The target is a glutathione peroxidase from Microvirga, possibly just one domain of it, and the binder is a nanobody.

Target sequence: MTDTLPDRLSSNPDSPFYNEELLAKGVGIRFNGTEKTNVDEYCVSEGWVRVTAGNAKDRFGNPMTIKLKGKVEPYLQTKA

Starting nanobody: EVQLQESGGGLVQAGGSLRLSCAASGRTSSIKYMGWFRQAPGKEREFVAEISWSGGDTYYADSVKGRFTISRDNAKNTVYLQMNSLKPEDTAVYYCAAAVGDDNDFDYWGQGTQVTVSS

Predicted complex (target, then binder):
């Protein structure tokens, strides 16, 4: 058992990168050195986080999301 | 690889108009969609408008519908954002973005152009 998080992880159940077990442990994201909330997906090697882009829907009716480029440092949240 | 360069930003009075341009270079034949996003100080980046490259279909955020028009010139590999009836709330850095896949992912971004709308 390791405490390392995968290179890519999504909170969207329809994503191939969804992992319910890891998400249940609590995952935090530090983006460009600062904690970032409301992250839908991350990828460390490609250097991005996926976030919603306002209140708009995309052309398929899903929330519009975008990838923000930067330094991504995922971590397992400690229990309080 | 696609490079994007925005231009046309500036200072304008409320009620005024401004046209932004975004020139694409590199592997431009792979572009499927282009769009505009904006980010005001202290806020998250938000969607403004997008246009399909081959069909010319457009899509707008509700906050700009009726005031902003996205258009394209495929011969120049350029997309435009005509902004009319500008409000102070439209003040932001405007980013051009390009998608090369069939998904909704805008993988390529410009560096942004500042638009400031004074009251």

Residues are numbered sequentially along each chain, not by an antibody scheme. All structures and binding effects here are model predictions, so experiments could show something different.

The nanobody sits against target strands carrying R50 and T65 to K67, and a loop spanning A53 to M64. Its framework residues F37, R45, F47 and W109 cover target A53, A56, M64 and I66, while its E44 pairs with target K36.

Binder Y33 in CDR1 and E50 in CDR2 hold target R59, and binder Y59 lies against target K57 and D58. In CDR3, N104 hydrogen-bonds to target D58 and R59, D105 forms salt bridges with target R50 and K67, and D107 also pairs with K67.

Each variant makes replacements in the parent sequence, meaning the best design so far.

## Variant 1

Is E50→L + N104→Y predicted to bind worse than the parent sequence?

Result: Yes, worse. Leucine gives up the salt bridge to target R59 and rests on M64. Tyrosine leaves target D58, R59 and F60 for M64, I66 and the K67 backbone. The nanobody shifts, and its Y33 also loses R59, so the new contacts probably fail to repay the lost hold on that loop.

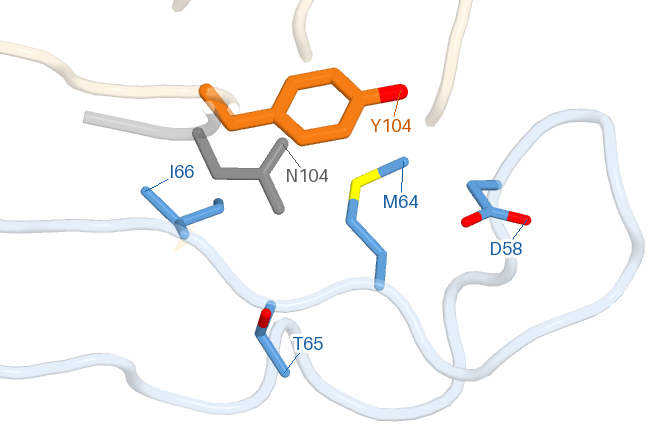
N104→Y near target D58, M64, T65 and I66, with the old binder laid onto the new pose (old side chain gray, new orange, target blue). The close-ups each come from a single predicted structure, whose polar contacts are dashed; the text follows the consensus of the predictions, so the two can differ.

## Variant 2

Is E50→W + D105→Y predicted to enhance binding?

Result: No, it reduces binding sharply. No reliable pose emerges. Bulky aromatics replace two acids that paired with target R59, R50 and K67, so lost charge pairing is a plausible cause.

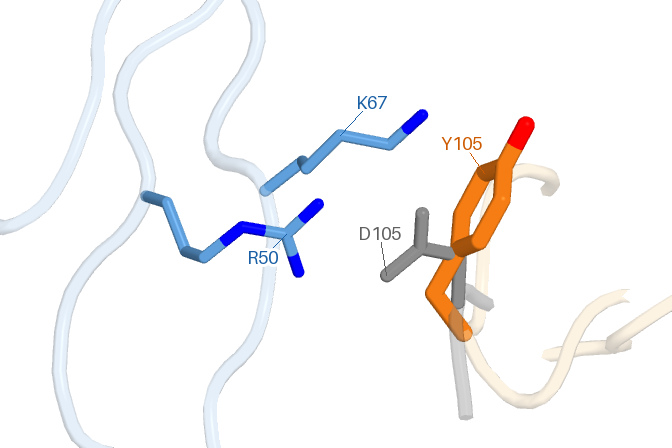
D105→Y near target R50 and K67, with the variant laid onto the earlier design's pose.

## Variant 3

Will Y33→S + D105→G let the modelled nanobody engage the target more strongly?

Result: No, far less strongly. The binder's placement becomes uncertain. Serine is probably too short to reach target R59 as tyrosine did, and glycine offers no charge to target R50 or K67. Either loss could matter.

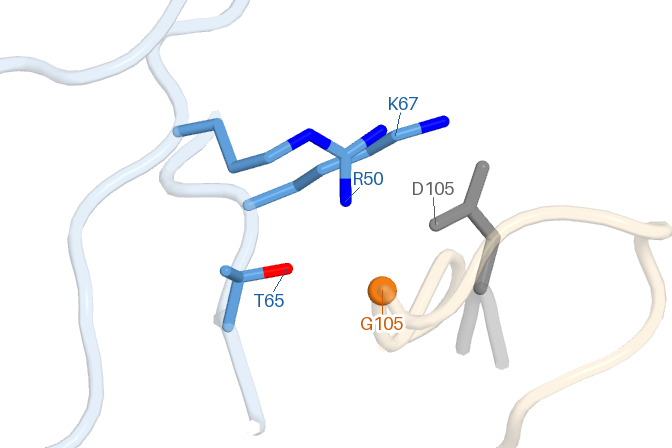
D105→G near target R50, T65 and K67.

## Variant 4

Relative to the parent sequence, is Y59→D + N104→D predicted to bind more tightly or more loosely?

Result: Neither; it is about the same. Binder D59 only grazes target K57, losing tyrosine's packing and its hydrogen bond to the target backbone. D104 trades hydrogen bonds for a salt bridge to target R59. The effects may cancel, or both may be small.

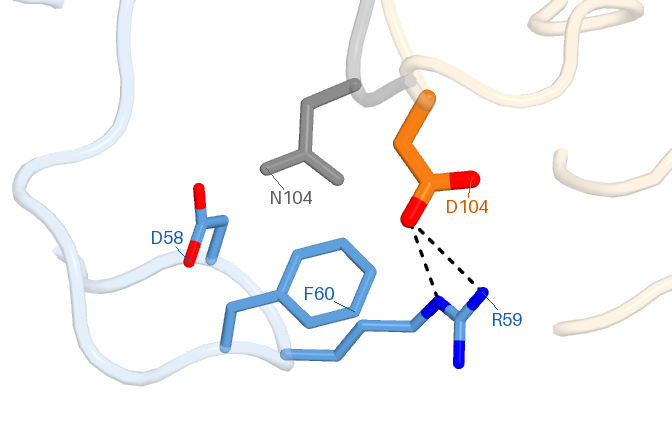
N104→D near target D58, R59 and F60.

## Variant 5

Going by the prediction, is D103→R + D107→S something I'd regret ordering?

Result: Probably; binding gets worse. The model settles on no clear pose. Binder D103 had no lasting contact, whereas D107 paired with target K67. Removing two acids and adding an arginine may suit this positively charged surface poorly.

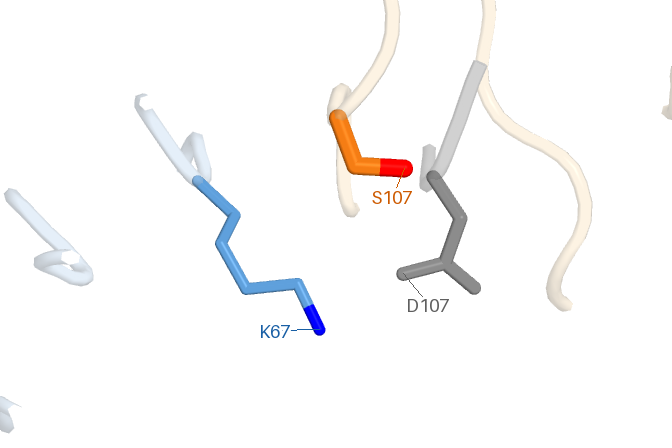
D107→S near target K67.

## Variant 6

Is E50→R + Y59→F predicted to bind worse than the parent sequence?

Result: Yes, far worse. There is no dependable pose. Phenylalanine lacks tyrosine's hydroxyl, but variant 4 tolerated losing the bond to target K57. Suspicion falls more on the new arginine, which puts a positive charge where an acid met target R59.

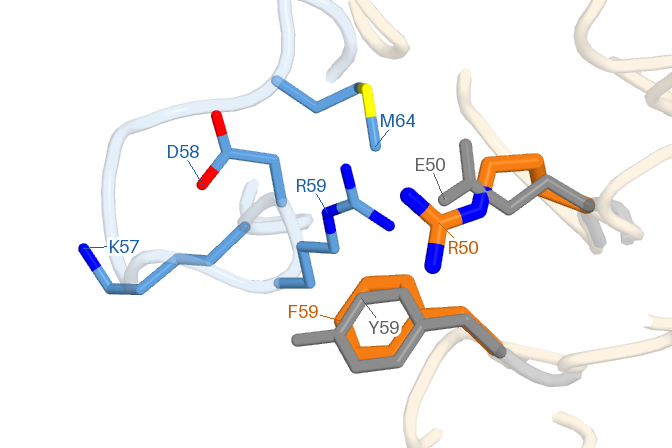
Y59→F + E50→R near target K57, D58, R59 and M64.

## Variant 7

Is D105→E + D107→T predicted to enhance binding?

Result: No, binding is essentially unaltered. The longer glutamate keeps the salt bridge to target R50, hydrogen-bonds to T65 and lies against I66 and K67. Threonine touches target K67 without pairing charges. Both salt bridges to that lysine vanish, so they appear dispensable here, perhaps offset by new hydrogen bonds to its backbone.

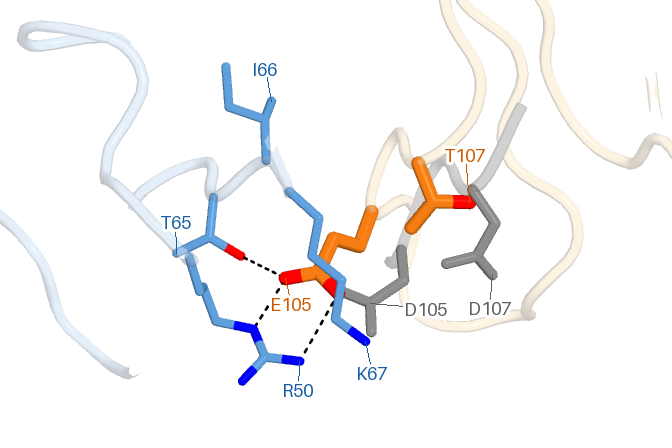
D105→E + D107→T near target R50, T65, I66 and K67.

## Variant 8

Will Y33→S + Y59→V let the modelled nanobody engage the target more strongly?

Result: No, about as strongly. Serine loses target R59, and valine only brushes target K57 and R59. Neither tyrosine seems essential, which points to D105→G as the likelier problem in variant 3.

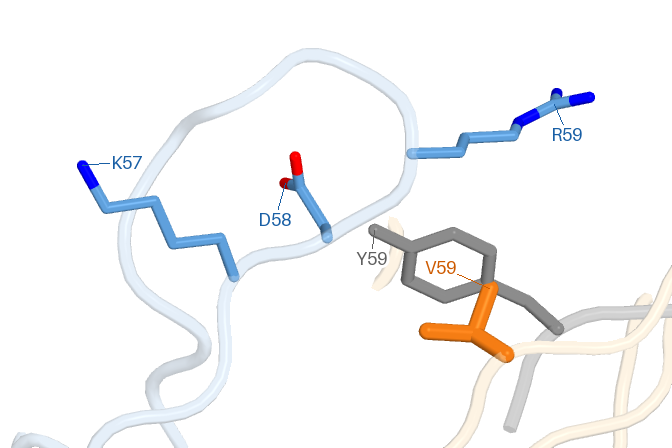
Y59→V near target K57, D58 and R59.

## Variant 9

Relative to the parent sequence, is D105→E + F106→W predicted to bind more tightly or more loosely?

Result: More tightly, and it becomes the parent sequence. E105 keeps the salt bridge to target R50, while both bridges to K67 disappear. Tryptophan lightly touches target M64, T65 and I66, where phenylalanine made no lasting contact, and binder F37 gains M64. The larger ring may fill this mostly nonpolar patch better, though no variant tests it alone.

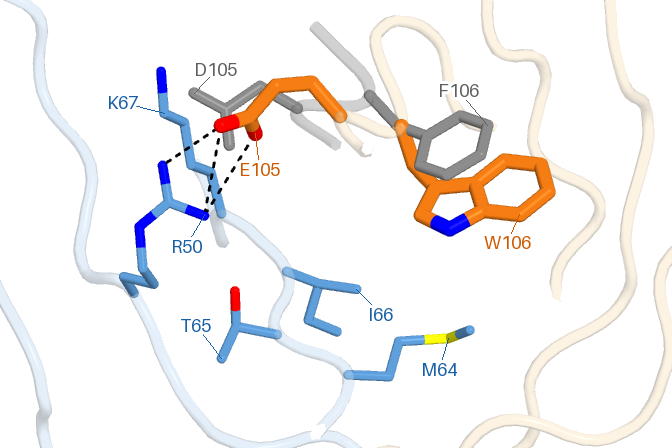
D105→E + F106→W near target R50, M64, T65, I66 and K67.

## Variant 10

Going by the prediction, is N104→P + W106→F something I'd regret ordering?

Result: Probably; binding gets worse. Proline still rests on target D58 and F60 but cannot donate asparagine's hydrogen bond to D58. Phenylalanine just reaches target M64. Binder E105 gains a salt bridge to target K67, which apparently does not compensate.

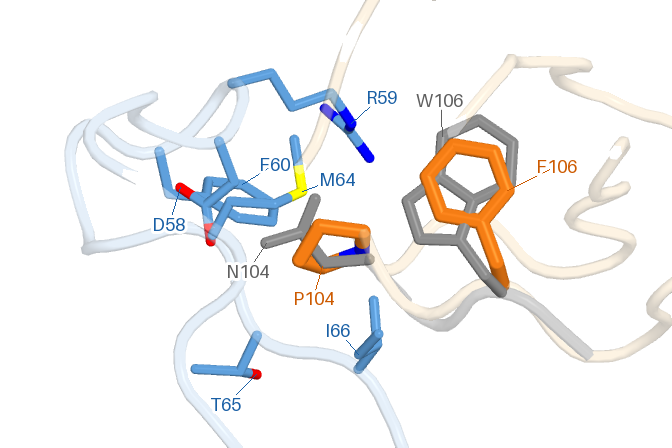
N104→P + W106→F near target D58, R59, F60, M64, T65 and I66.

## Variant 11

Is E50→Y + N104→H predicted to bind worse than the parent sequence?

Result: Yes, far worse. The model cannot place the nanobody with confidence. Tyrosine removes the acid facing target R59, and histidine adds bulk beside target D58 and F60. Every variant lacking binder E50 has fared worse, although each carried a second replacement.

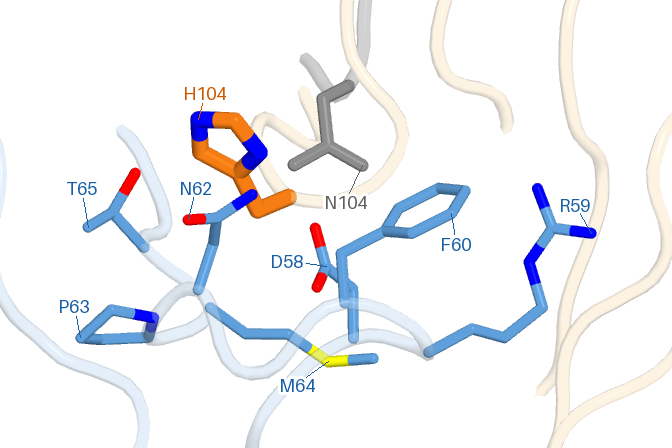
N104→H near target D58, R59, F60, N62, P63, M64 and T65.

## Variant 12

Is D102→S + N104→G predicted to enhance binding?

Result: No, binding is essentially unaltered. Serine stays at the fringe near target F60, as aspartate did. Glycine loses the hydrogen bond to target D58 and only skims R59, F60 and T65. That bond therefore looks optional, and its loss is unlikely to explain variant 10 by itself.

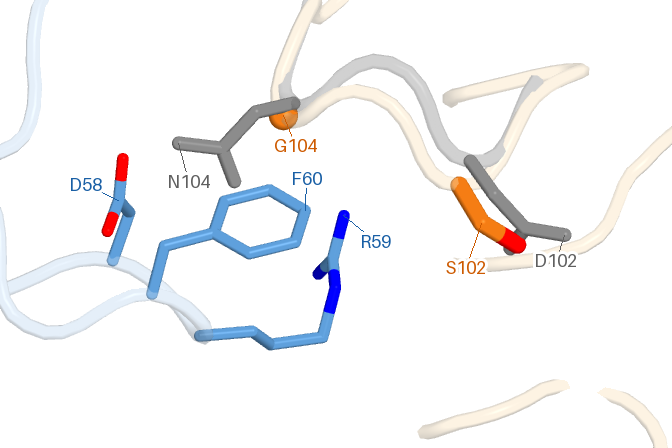
D102→S + N104→G near target D58, R59 and F60.

## Variant 13

Will Y59→L + A99→E let the modelled nanobody engage the target more strongly?

Result: Yes, more strongly, so both replacements enter the parent sequence. Leucine rests on target D58 instead of K57. Alanine made no lasting contact, but glutamate reaches target R59 and forms a salt bridge. Another partner for that arginine is a plausible benefit, though leucine may contribute too.

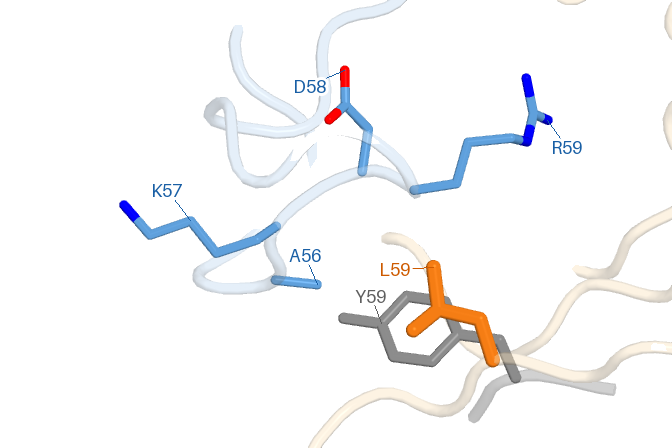
Y59→L near target A56, K57, D58 and R59.

## Variant 14

Relative to the parent sequence, is N104→V + W106→L predicted to bind more tightly or more loosely?

Result: Far more loosely. Valine lies against target D58 and F60 without asparagine's hydrogen bonds. Leucine retains only a glancing contact with target I66, losing tryptophan's reach to R59, M64 and T65. Since glycine was tolerated at binder position 104, the lost ring or valine's branched shape may matter more than the missing bonds.

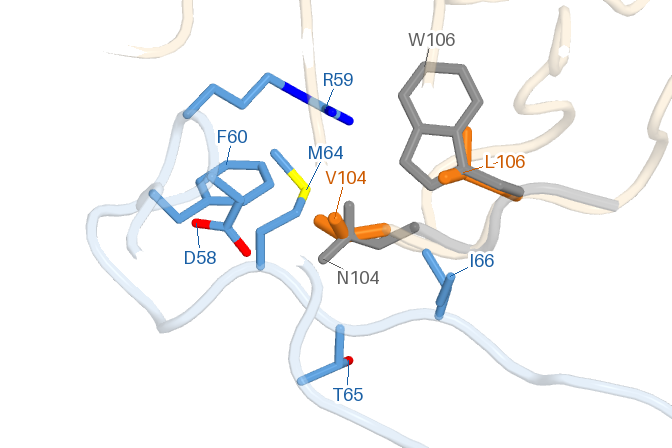
N104→V + W106→L near target D58, R59, F60, M64, T65 and I66.

## Variant 15

Going by the prediction, is L59→E + E105→R something I'd regret ordering?

Result: Probably; binding gets much worse. No convincing pose is found. Glutamate replaces a leucine beside acidic target D58, and arginine replaces the partner of basic target R50. Both could cause repulsion, but aspartate was tolerated at binder position 59, making the reversal at 105 more suspect.

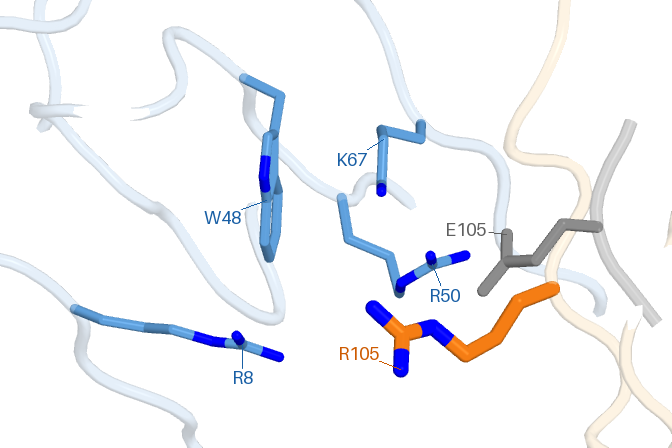
E105→R near target R8, W48, R50 and K67.

## Variant 16

Is E99→D + E105→N predicted to bind worse than the parent sequence?

Result: Yes, far worse. The shorter D99 still forms a salt bridge with target R59, while N105 offers target R50 only a neutral hydrogen bond. The contacts change little for so large a drop, but the outcome fits a need for negative charge at binder position 105.

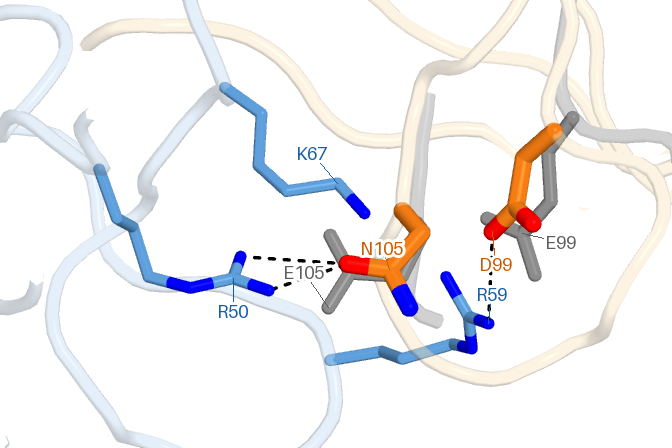
E99→D + E105→N near target R50, R59 and K67.

## Variant 17

Is L59→I + E99→Q predicted to enhance binding?

Result: Yes, it enhances binding, and both replacements are kept. Isoleucine leans on target R59, where leucine touched D58. Glutamine keeps glutamate's length and hydrogen-bonds to that arginine, so charge seems unnecessary at binder position 99. Binder Y33 also regains its hydrogen bond to target R59, and W106 settles onto target M64. A closer overall fit may explain the gain.

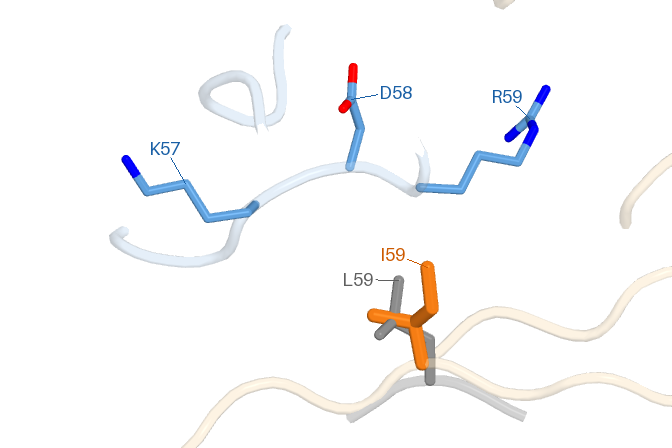
L59→I near target K57, D58 and R59.

## What this target wants

The best design is variant 17, which carries Y59→I + A99→Q + D105→E + F106→W relative to the start. It is predicted to bind far better than the starting nanobody, with a confidently modelled interface.

Final sequence: EVQLQESGGGLVQAGGSLRLSCAASGRTSSIKYMGWFRQAPGKEREFVAEISWSGGDTIYADSVKGRFTISRDNAKNTVYLQMNSLKPEDTAVYYCAAQVGDDNEWDYWGQGTQVTVSS

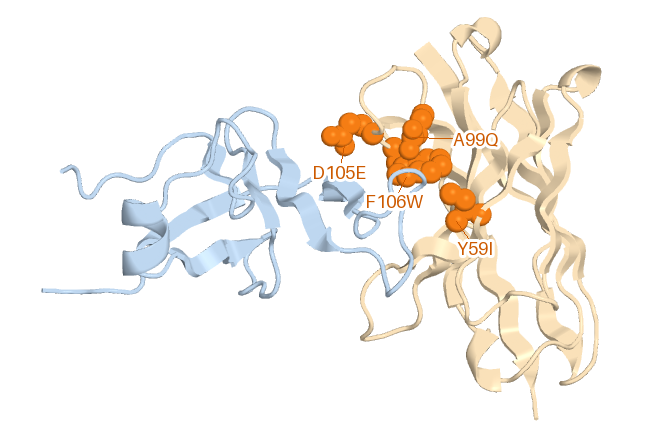
The whole final complex, with the target pale blue, the binder pale orange and side chains that differ from the start as orange spheres.

Because replacements came in pairs, the role of each position is an inference. The predictions favor an acid facing each of two target arginines: binder E50 for target R59, and glutamate or aspartate at binder 105 for target R50. Around target R59, they also favor a long polar side chain at binder 99 and an aliphatic one at binder 59, with glutamine and isoleucine the best pair tried.

Tryptophan is preferred at binder 106, beside target M64 and I66. Framework residues F37, R45, F47 and W109 cover the same nonpolar region, and E44 pairs with target K36, though none of these was varied. Binder 104 accommodates asparagine, aspartate or glycine, while Y33 and the salt bridges to target K67 appear less critical.

The predictions argue against removing either key acid, shrinking W106, placing a ring or a branched hydrophobic side chain at binder 104, or adding arginine opposite this basic surface.